# Nanobody mutations at the pocket of a peptidyl-prolyl cis-trans isomerase

A tryptophan, set in a helix among other aromatic side chains, marks the site where a nanobody (VHH) meets its target, a peptidyl-prolyl cis-trans isomerase. All structures and binding changes described here are a computational model's predictions, not experimental observations.

Target sequence: MSEALKVEKYHEGTGAPAQAGKTVRVHYTGTLENGQKFDSSRDRGQPIEFPLGVGYVIKGWDEGIAQLRVGDKAKLTVPSHLGYGAAGVPGVIPGGATLIFDVELVDVG

Starting nanobody: DVQLVESGGGLVQAGGSLRLSCAASGFSISDYYMYWGRQAPGKGREWVSGISYDGGNTAYASSVKGRFTISRDNAKNTLYLQMNNLKPEDTALYYCAKIELPLREEFAYWGQGTQVTVSS

Folding the sequences together gives this model.
Amino acid sequence: MSEALKVEKYHEGTGAPAQAGKTVRVHYTGTLENGQKFDSSRDRGQPIEFPLGVGYVIKGWDEGIAQLRVGDKAKLTVPSHLGYGAAGVPGVIPGGATLIFDVELVDVG
Amino acid sequence: DVQLVESGGGLVQAGGSLRLSCAASGFSISDYYMYWGRQAPGKGREWVSGISYDGGNTAYASSVKGRFTISRDNAKNTLYLQMNNLKPEDTALYYCAKIELPLREEFAYWGQGTQVTVSS
């Protein structure tokens, strides 16, 4: 298996780098490989807030967001073993799914 | 404050029906994947049914498929579970939940639950 987390920055920010143990605020839109959106913080008008690097989010996010600085925008391609695995999320994420996240690191606390 | 308040549980005979409600406050359910879970005595939590934020996709555990129907009323900020043809094995504390993906599922927000007891 050659599936690894892919982090593709397409816009560089100038703010503080993400740091494990810090609270981060991230805007995201998540899609399946076929382009179907499964969730977006932008639809809610509020970024998701969580402590980075401690397992509150799927592993691909803990690893991927840790590579960003405030203002960065990136595409994360998250293979299933760094996402929701073989189980998925019933009714939303099929088992074994690769997830595509368009993310923006908004703030590091 | 985020709150989820379940209601509609009770004692019902096998073959009967109940309709559970989950009233949400502090957020709009229209922007979230919502689901029902249950916990039977002495058992772990079991996912029961989920519904996409627009209602276009629903899913059910195999043990309840064909008998339970999940729905949402975004204008009332309320999630529902219609339970028909209830069986004694459906006896459990039923709770609703919201999650923001990419959170891990154990960090979903749950309500306190409503008890359903099905007698034979």

Numbering is sequential along each chain and follows no antibody scheme. Initially, the binder's CDR3 loop places Pro102 against target Trp61, while CDR1 meets target Arg44 and the loop around Pro90. Each step mutates the binder and is compared with the running best, from which it is made.

## Step 1: D31T

Asp31 in CDR1 rests on target Arg44 and hydrogen-bonds to it through the backbone. Threonine is expected to enhance affinity greatly, and D31T enters the running best. It keeps both interactions and adds target Asp43, while binder Tyr53 gains target Lys37 and Phe38. Removing a negative charge near Asp43 may relieve repulsion.

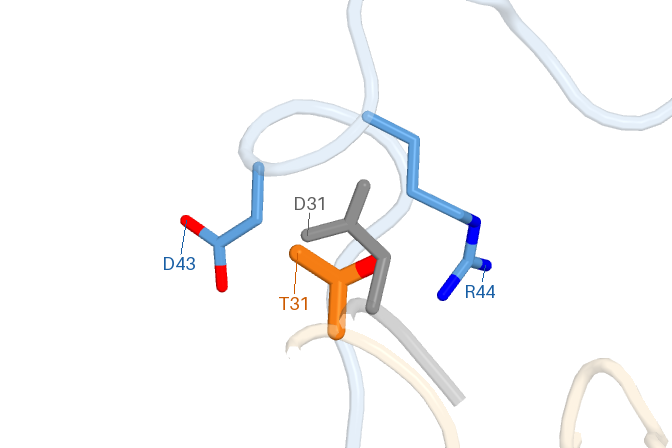
D31T beside target Asp43 and Arg44, with the old side chain gray, the new one orange and target residues blue. Each close-up shows one of several predicted models, with close polar atoms joined by dashes; the text follows the consensus of the predictions, so the two can differ.

## Step 2: Y53W

Tyr53 in CDR2 lies against target Lys37 and Phe38. The tryptophan variant underperforms in silico. Its larger ring only grazes those residues, suggesting a poorer fit.

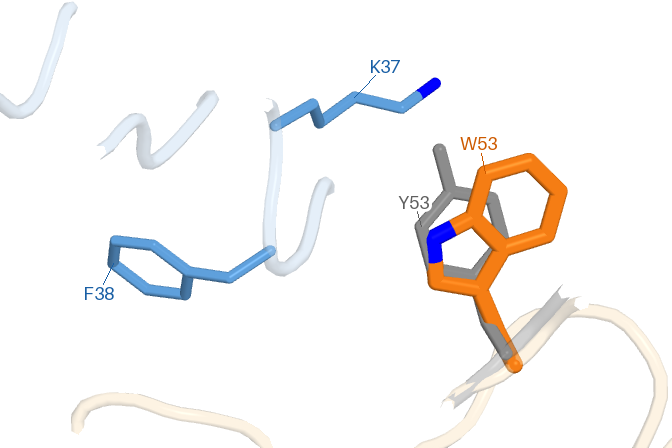
Y53W with target Lys37 and Phe38.

## Step 3: P102A and L103K

In CDR3, Pro102 contacts target Tyr28, Ile48 and Trp61, and Leu103 contacts Ile48 and Tyr56. The pair is predicted to be very harmful. Ala102 loses Tyr28 and Ile48, while Lys103 loses Tyr56 and a backbone hydrogen bond to target Tyr84. Reduced hydrophobic packing is a plausible cause, though neither mutation is isolated.

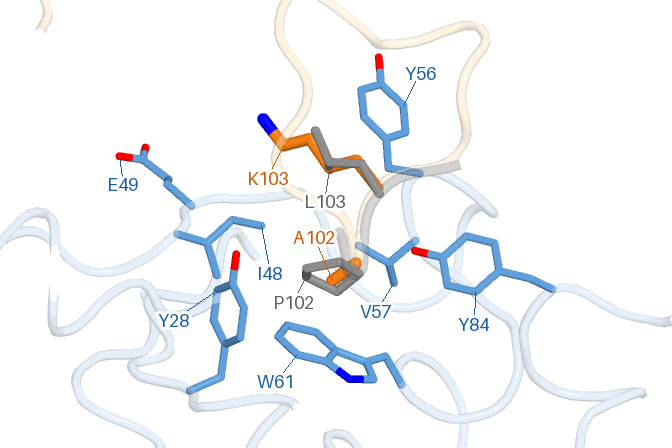
P102A and L103K near target Tyr28, Ile48, Tyr56 and Trp61.

## Step 4: E100Y and L103M

Glu100 in CDR3 forms a salt bridge with target Arg44, while Leu103 touches Ile48 and Tyr56. By the model, this variant is far less likely to bind. Tyr100 touches Arg44 but cannot pair with its charge, and Met103 retains only the backbone bond to target Tyr84. Either loss could contribute.

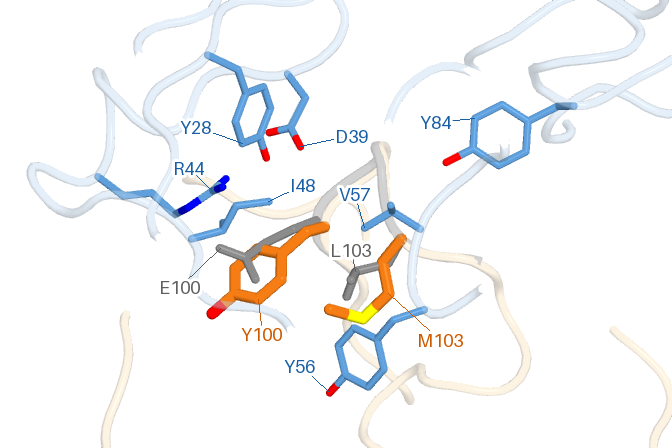
E100Y and L103M near target Arg44, Ile48 and Tyr56.

## Step 5: T31F and P102D

Thr31 sits against target Asp43 and Arg44, and Pro102 against Tyr28, Ile48 and Trp61. Together the mutations are expected to reduce affinity sharply. The model cannot place this variant reliably, so its contacts are unknown. Burying a carboxylate in a hydrophobic pocket would probably be costly, but Phe31 may share the blame.

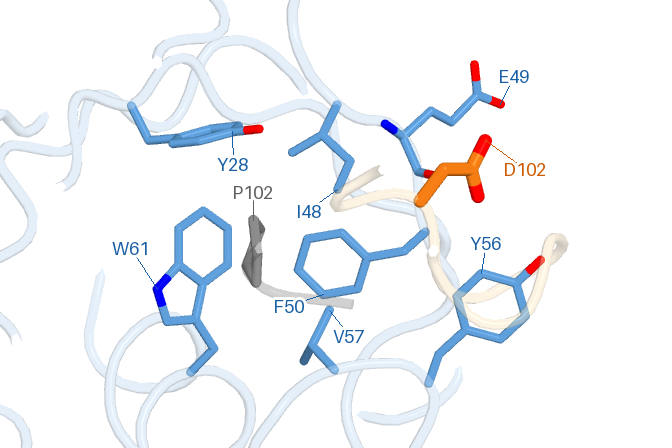
P102D laid onto the earlier design's pose, near target Tyr28, Ile48 and Trp61.

## Step 6: L101V and F107L

In CDR3, Leu101 touches target Phe38, Asp39, Val89 and Val92, and Phe107 touches Tyr56. The combination underperforms badly in silico. Val101 trades Val89 and Val92 for target Tyr84 and Ile93, and Leu107 makes no lasting contact. The smaller side chains may lack reach, although their effects cannot be separated.

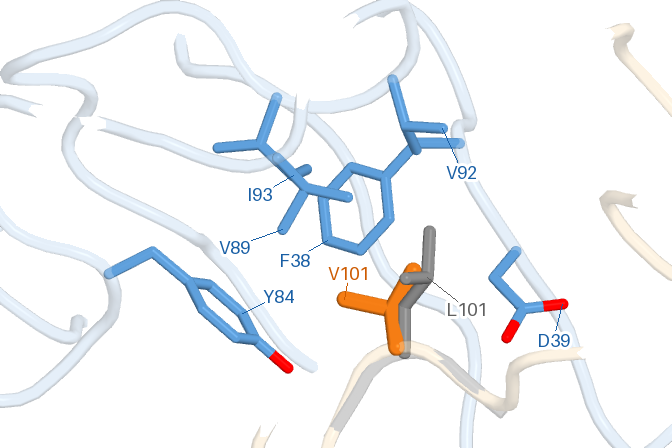
L101V among target Phe38, Asp39, Tyr84 and Val92.

## Step 7: A59Y

Ala59 in CDR2 touches target Pro90. Tyrosine here is predicted to be harmful. It adds target Gly91, but binder Tyr33 loses its contact with Val89 and its hydrogen bond to Pro90. The bulk may disturb a neighboring fit, even though binder Tyr35 now bonds to Pro90.

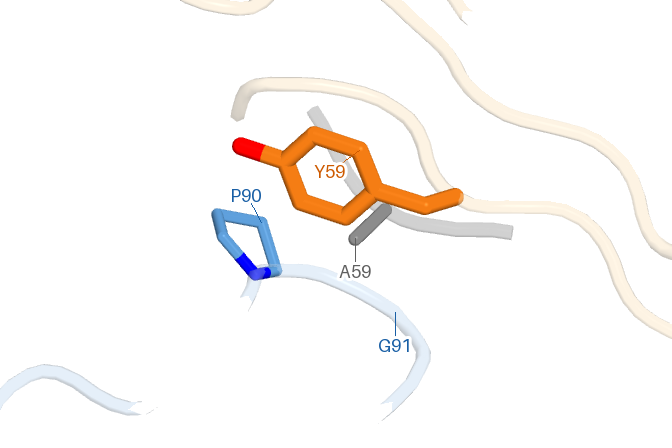
A59Y with target Pro90 and Gly91.

## Step 8: L103Y

Leu103 leans on target Ile48 and Tyr56. With tyrosine, the model rates binding as less likely. The ring adds target Phe50 and Val57 and a hydrogen bond to the Glu49 backbone, while binder Tyr53 loses target Phe38. These contacts, mostly gains, do not explain the result.

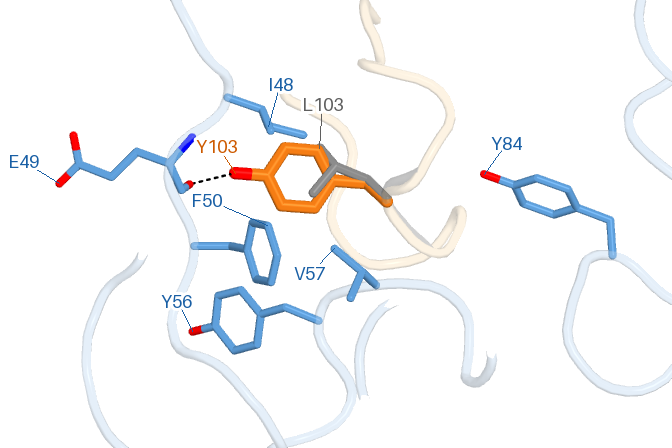
L103Y near target Ile48, Glu49, Phe50 and Tyr56.

## Step 9: T58S

Thr58 in CDR2 only brushes target Gly91. Serine is predicted to be harmless, but is not kept. Its contact is equally faint, so the missing methyl group probably matters little.

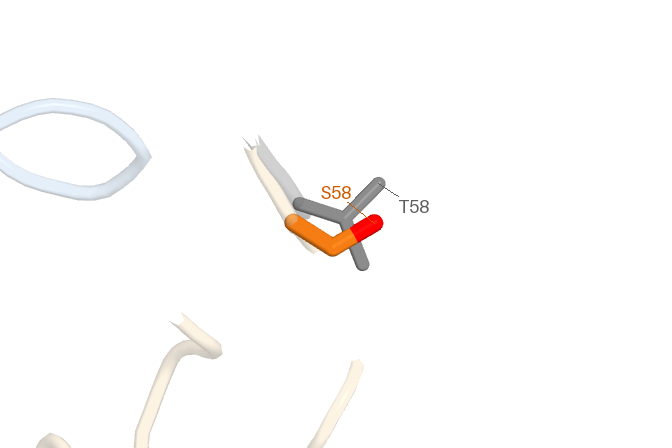
T58S, with no target residue close enough to draw.

## Step 10: D54V

Asp54 in CDR2 has no stable partner on the target. Valine outperforms it in silico and joins the running best. Val54 takes over target Lys37 and Phe38 from binder Tyr53, which now hydrogen-bonds to target Asp39 and the Ser40 backbone. The gain may come from this rearrangement or from removing a charge near Phe38 and Asp39.

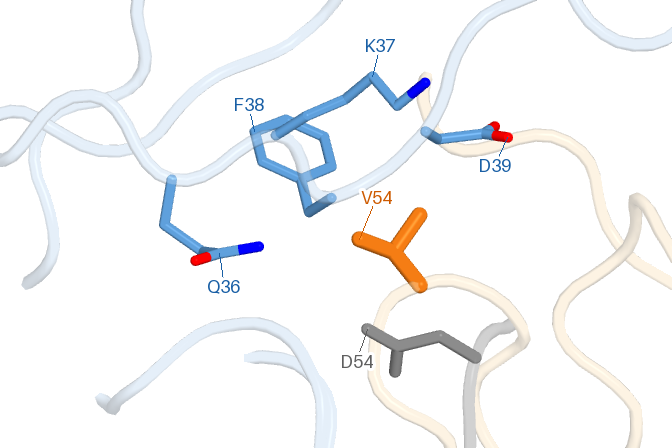
D54V beside target Gln36, Lys37, Phe38 and Asp39.

## Step 11: G55N and I99W

Neither Gly55 in CDR2 nor Ile99 in CDR3 consistently reaches the target. The pair is predicted to be helpful, and both mutations are carried forward. Trp99 settles against target Tyr84 and Val89, whereas Asn55 skims Gln36. The aromatic packing could contribute, but neither mutation is tested alone.

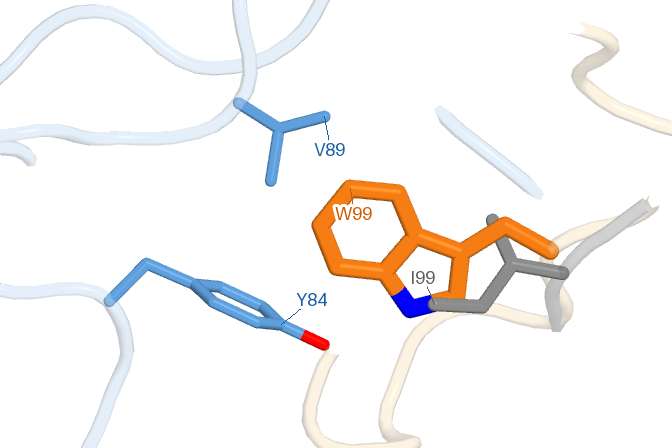
I99W with target Tyr84 and Val89.

## Step 12: L101D

Leu101 now contacts target Phe38, Asp39 and Val89. A large reduction in affinity is expected with aspartate. It keeps the backbone bonds to target Tyr28 and Asp39 and hydrogen-bonds to Tyr84, but its charge sits among aromatic rings and close to Asp39. Repulsion and the cost of shedding water probably dominate.

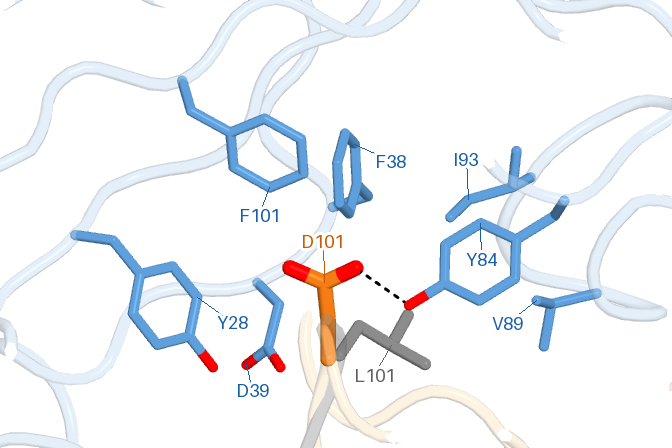
L101D among target Tyr28, Phe38, Asp39 and Tyr84.

## Step 13: L103R

Leu103 touches target Ile48, and its backbone bonds to Tyr84. Arginine performs about equally in silico, leaving the running best unchanged. It preserves both interactions and bonds to the target's Glu49 backbone, perhaps offsetting the loss of binder Glu100's salt bridge.

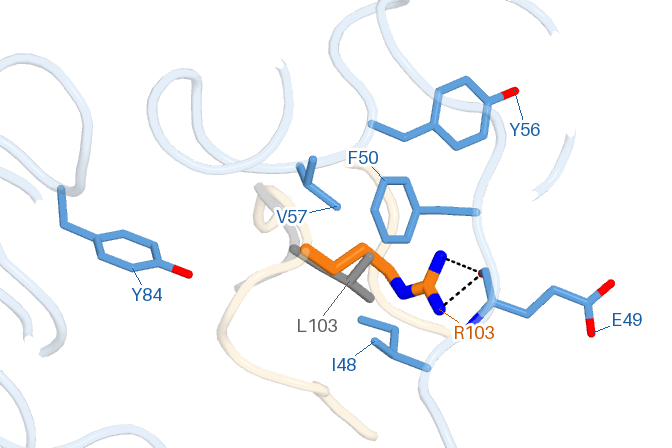
L103R near target Ile48, Glu49 and Tyr84.

## Step 14: L101F

Leu101 lies against target Phe38, Asp39 and Val89. Phenylalanine is expected to leave affinity about the same and is not adopted. It adds target Tyr84 and Val92 but loses the backbone bond to Tyr28. This space apparently accepts either large hydrophobic side chain.

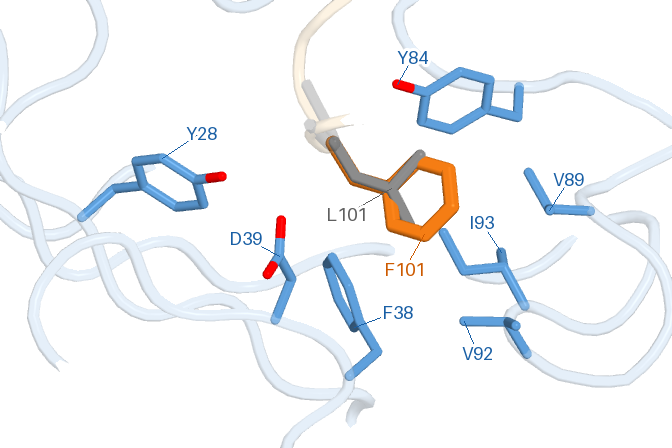
L101F among target Phe38, Tyr84, Val89 and Val92.

## Step 15: P102Q

Pro102 nestles among target Tyr28, Ile48, Ile58, Trp61 and Phe101. Glutamine makes the nanobody less likely to bind, by the model. Its backbone bonds to Ile58 and Tyr84 persist, but packing against both isoleucines disappears, and binder Leu101 loses target Phe38. Proline's rigid, nonpolar ring probably both fits the pocket and shapes the loop.

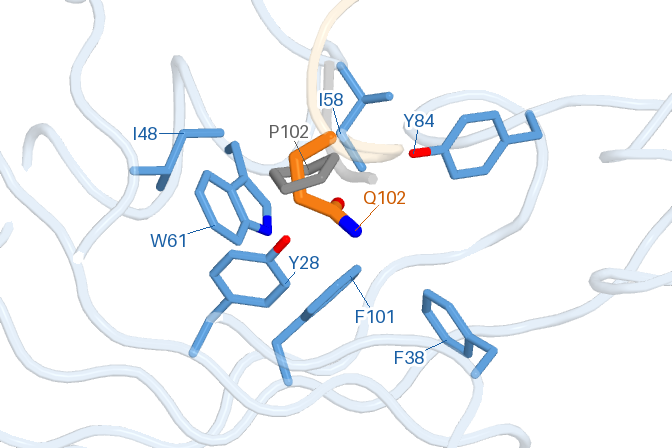
P102Q among target Tyr28, Ile58, Trp61 and Phe101.

## Step 16: V54A

Val54 rests on target Lys37 and Phe38. The model predicts that alanine is harmless, and valine stays. Ala54 keeps only Phe38, while nearby binder residues gain target Gly91 and Val92. The benefit in step 10 may therefore owe more to removing aspartate than to valine's size.

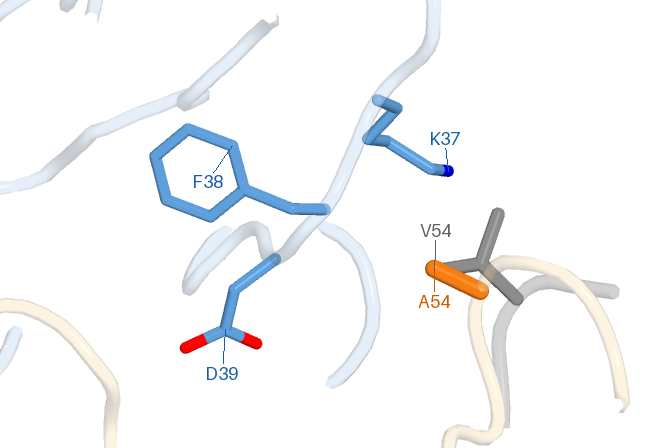
V54A with target Lys37, Phe38 and Asp39.

## Step 17: Y33L

Tyr33 in CDR1 contacts target Val89 and Val92 and hydrogen-bonds to the Pro90 backbone. Leucine roughly matches it in silico and is not retained. Leu33 touches target Asp39 and Val92, while binder Leu101 gains target Tyr84 and Ile93, possibly compensating for the lost bond.

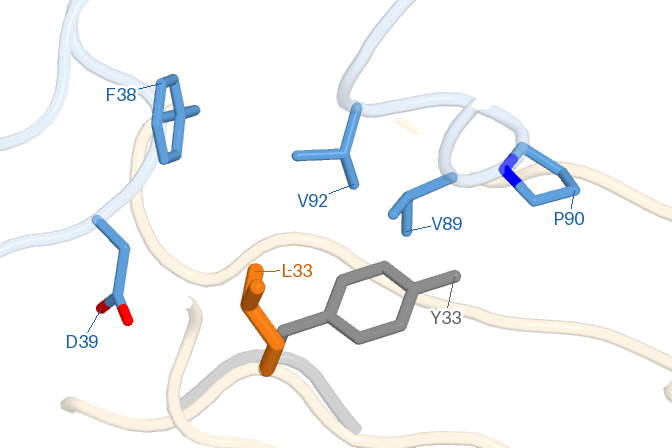
Y33L near target Asp39, Val89, Pro90 and Val92.

## Step 18: L103F

Leu103 sits against target Ile48. With phenylalanine, the model finds binding about as likely, so leucine remains. The ring exchanges Ile48 for target Phe50, Tyr56 and Val57, and the backbone bond to Tyr84 survives. This hints that the hydroxyl is tyrosine's liability in step 8, although the running best has since changed.

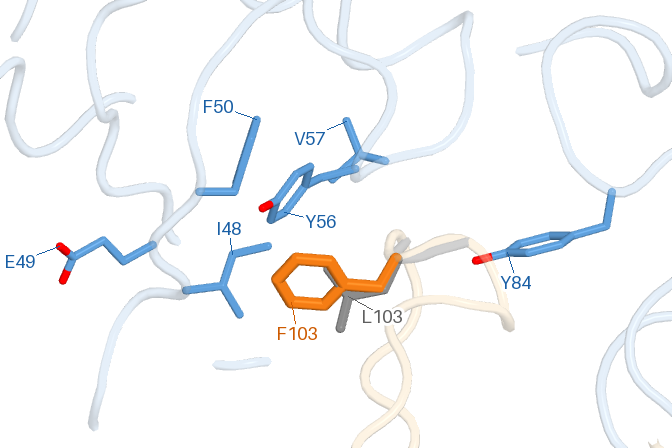
L103F near target Ile48, Phe50, Tyr56 and Val57.

## Step 19: Y33I and P102L

Tyr33 meets target Val89, Pro90 and Val92, while Pro102 occupies the Trp61 pocket. These mutations are predicted to be strongly harmful together. Ile33 keeps only Val92. Leu102 retains most pocket contacts, but binder Glu100 loses its salt bridge and Leu101 its backbone bond to target Asp39. CDR3 may be distorted, though neither mutation can be blamed alone.

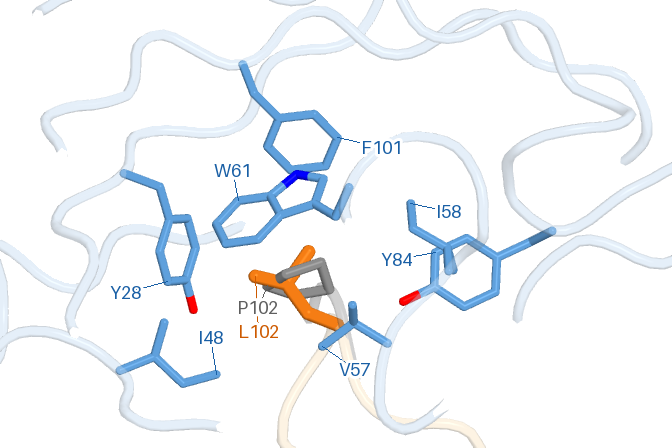
P102L among target Tyr28, Ile48, Trp61 and Phe101.

## The resulting design and the target's preferences

The best design overall carries D31T, D54V, G55N and I99W. It far outperforms the start in silico, and its interface is predicted with confidence.

Final nanobody: DVQLVESGGGLVQAGGSLRLSCAASGFSISTYYMYWGRQAPGKGREWVSGISYVNGNTAYASSVKGRFTISRDNAKNTLYLQMNNLKPEDTALYYCAKWELPLREEFAYWGQGTQVTVSS

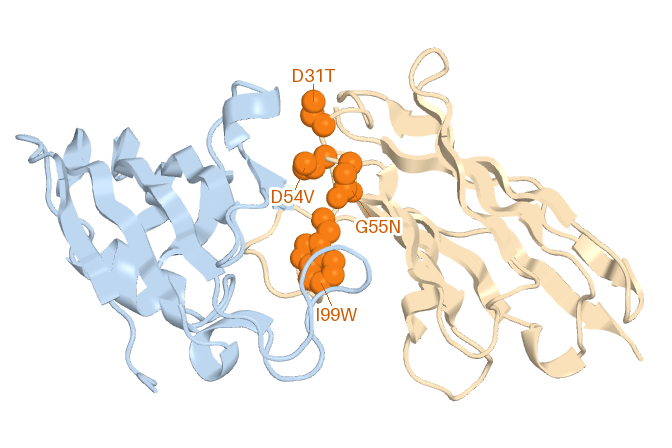
The whole final complex, with the target pale blue, the binder pale orange and side chains that differ from the start as orange spheres.

The predictions favor a CDR3 with proline at 102 in the target's Trp61 pocket, leucine or phenylalanine at 101, and backbone hydrogen bonds to target Asp39, Ile58 and Tyr84. Around this core, they favor threonine at binder position 31, tyrosine over tryptophan at 53, and small nonpolar residues at 54 and 59. Binder Asn55 and Trp99 are supported only as a pair, and Glu100 and Phe107 only by double mutations that replace them. Position 103 tolerates leucine, arginine or phenylalanine, and position 33 tyrosine or leucine.

The predictions disfavor aspartate at binder positions 31, 54 and 101, near target Asp43 or Asp39, as well as tyrosine at 59 or 103 and every tested variant lacking Pro102. Suitable charge and shape appear to matter more here than additional contacts.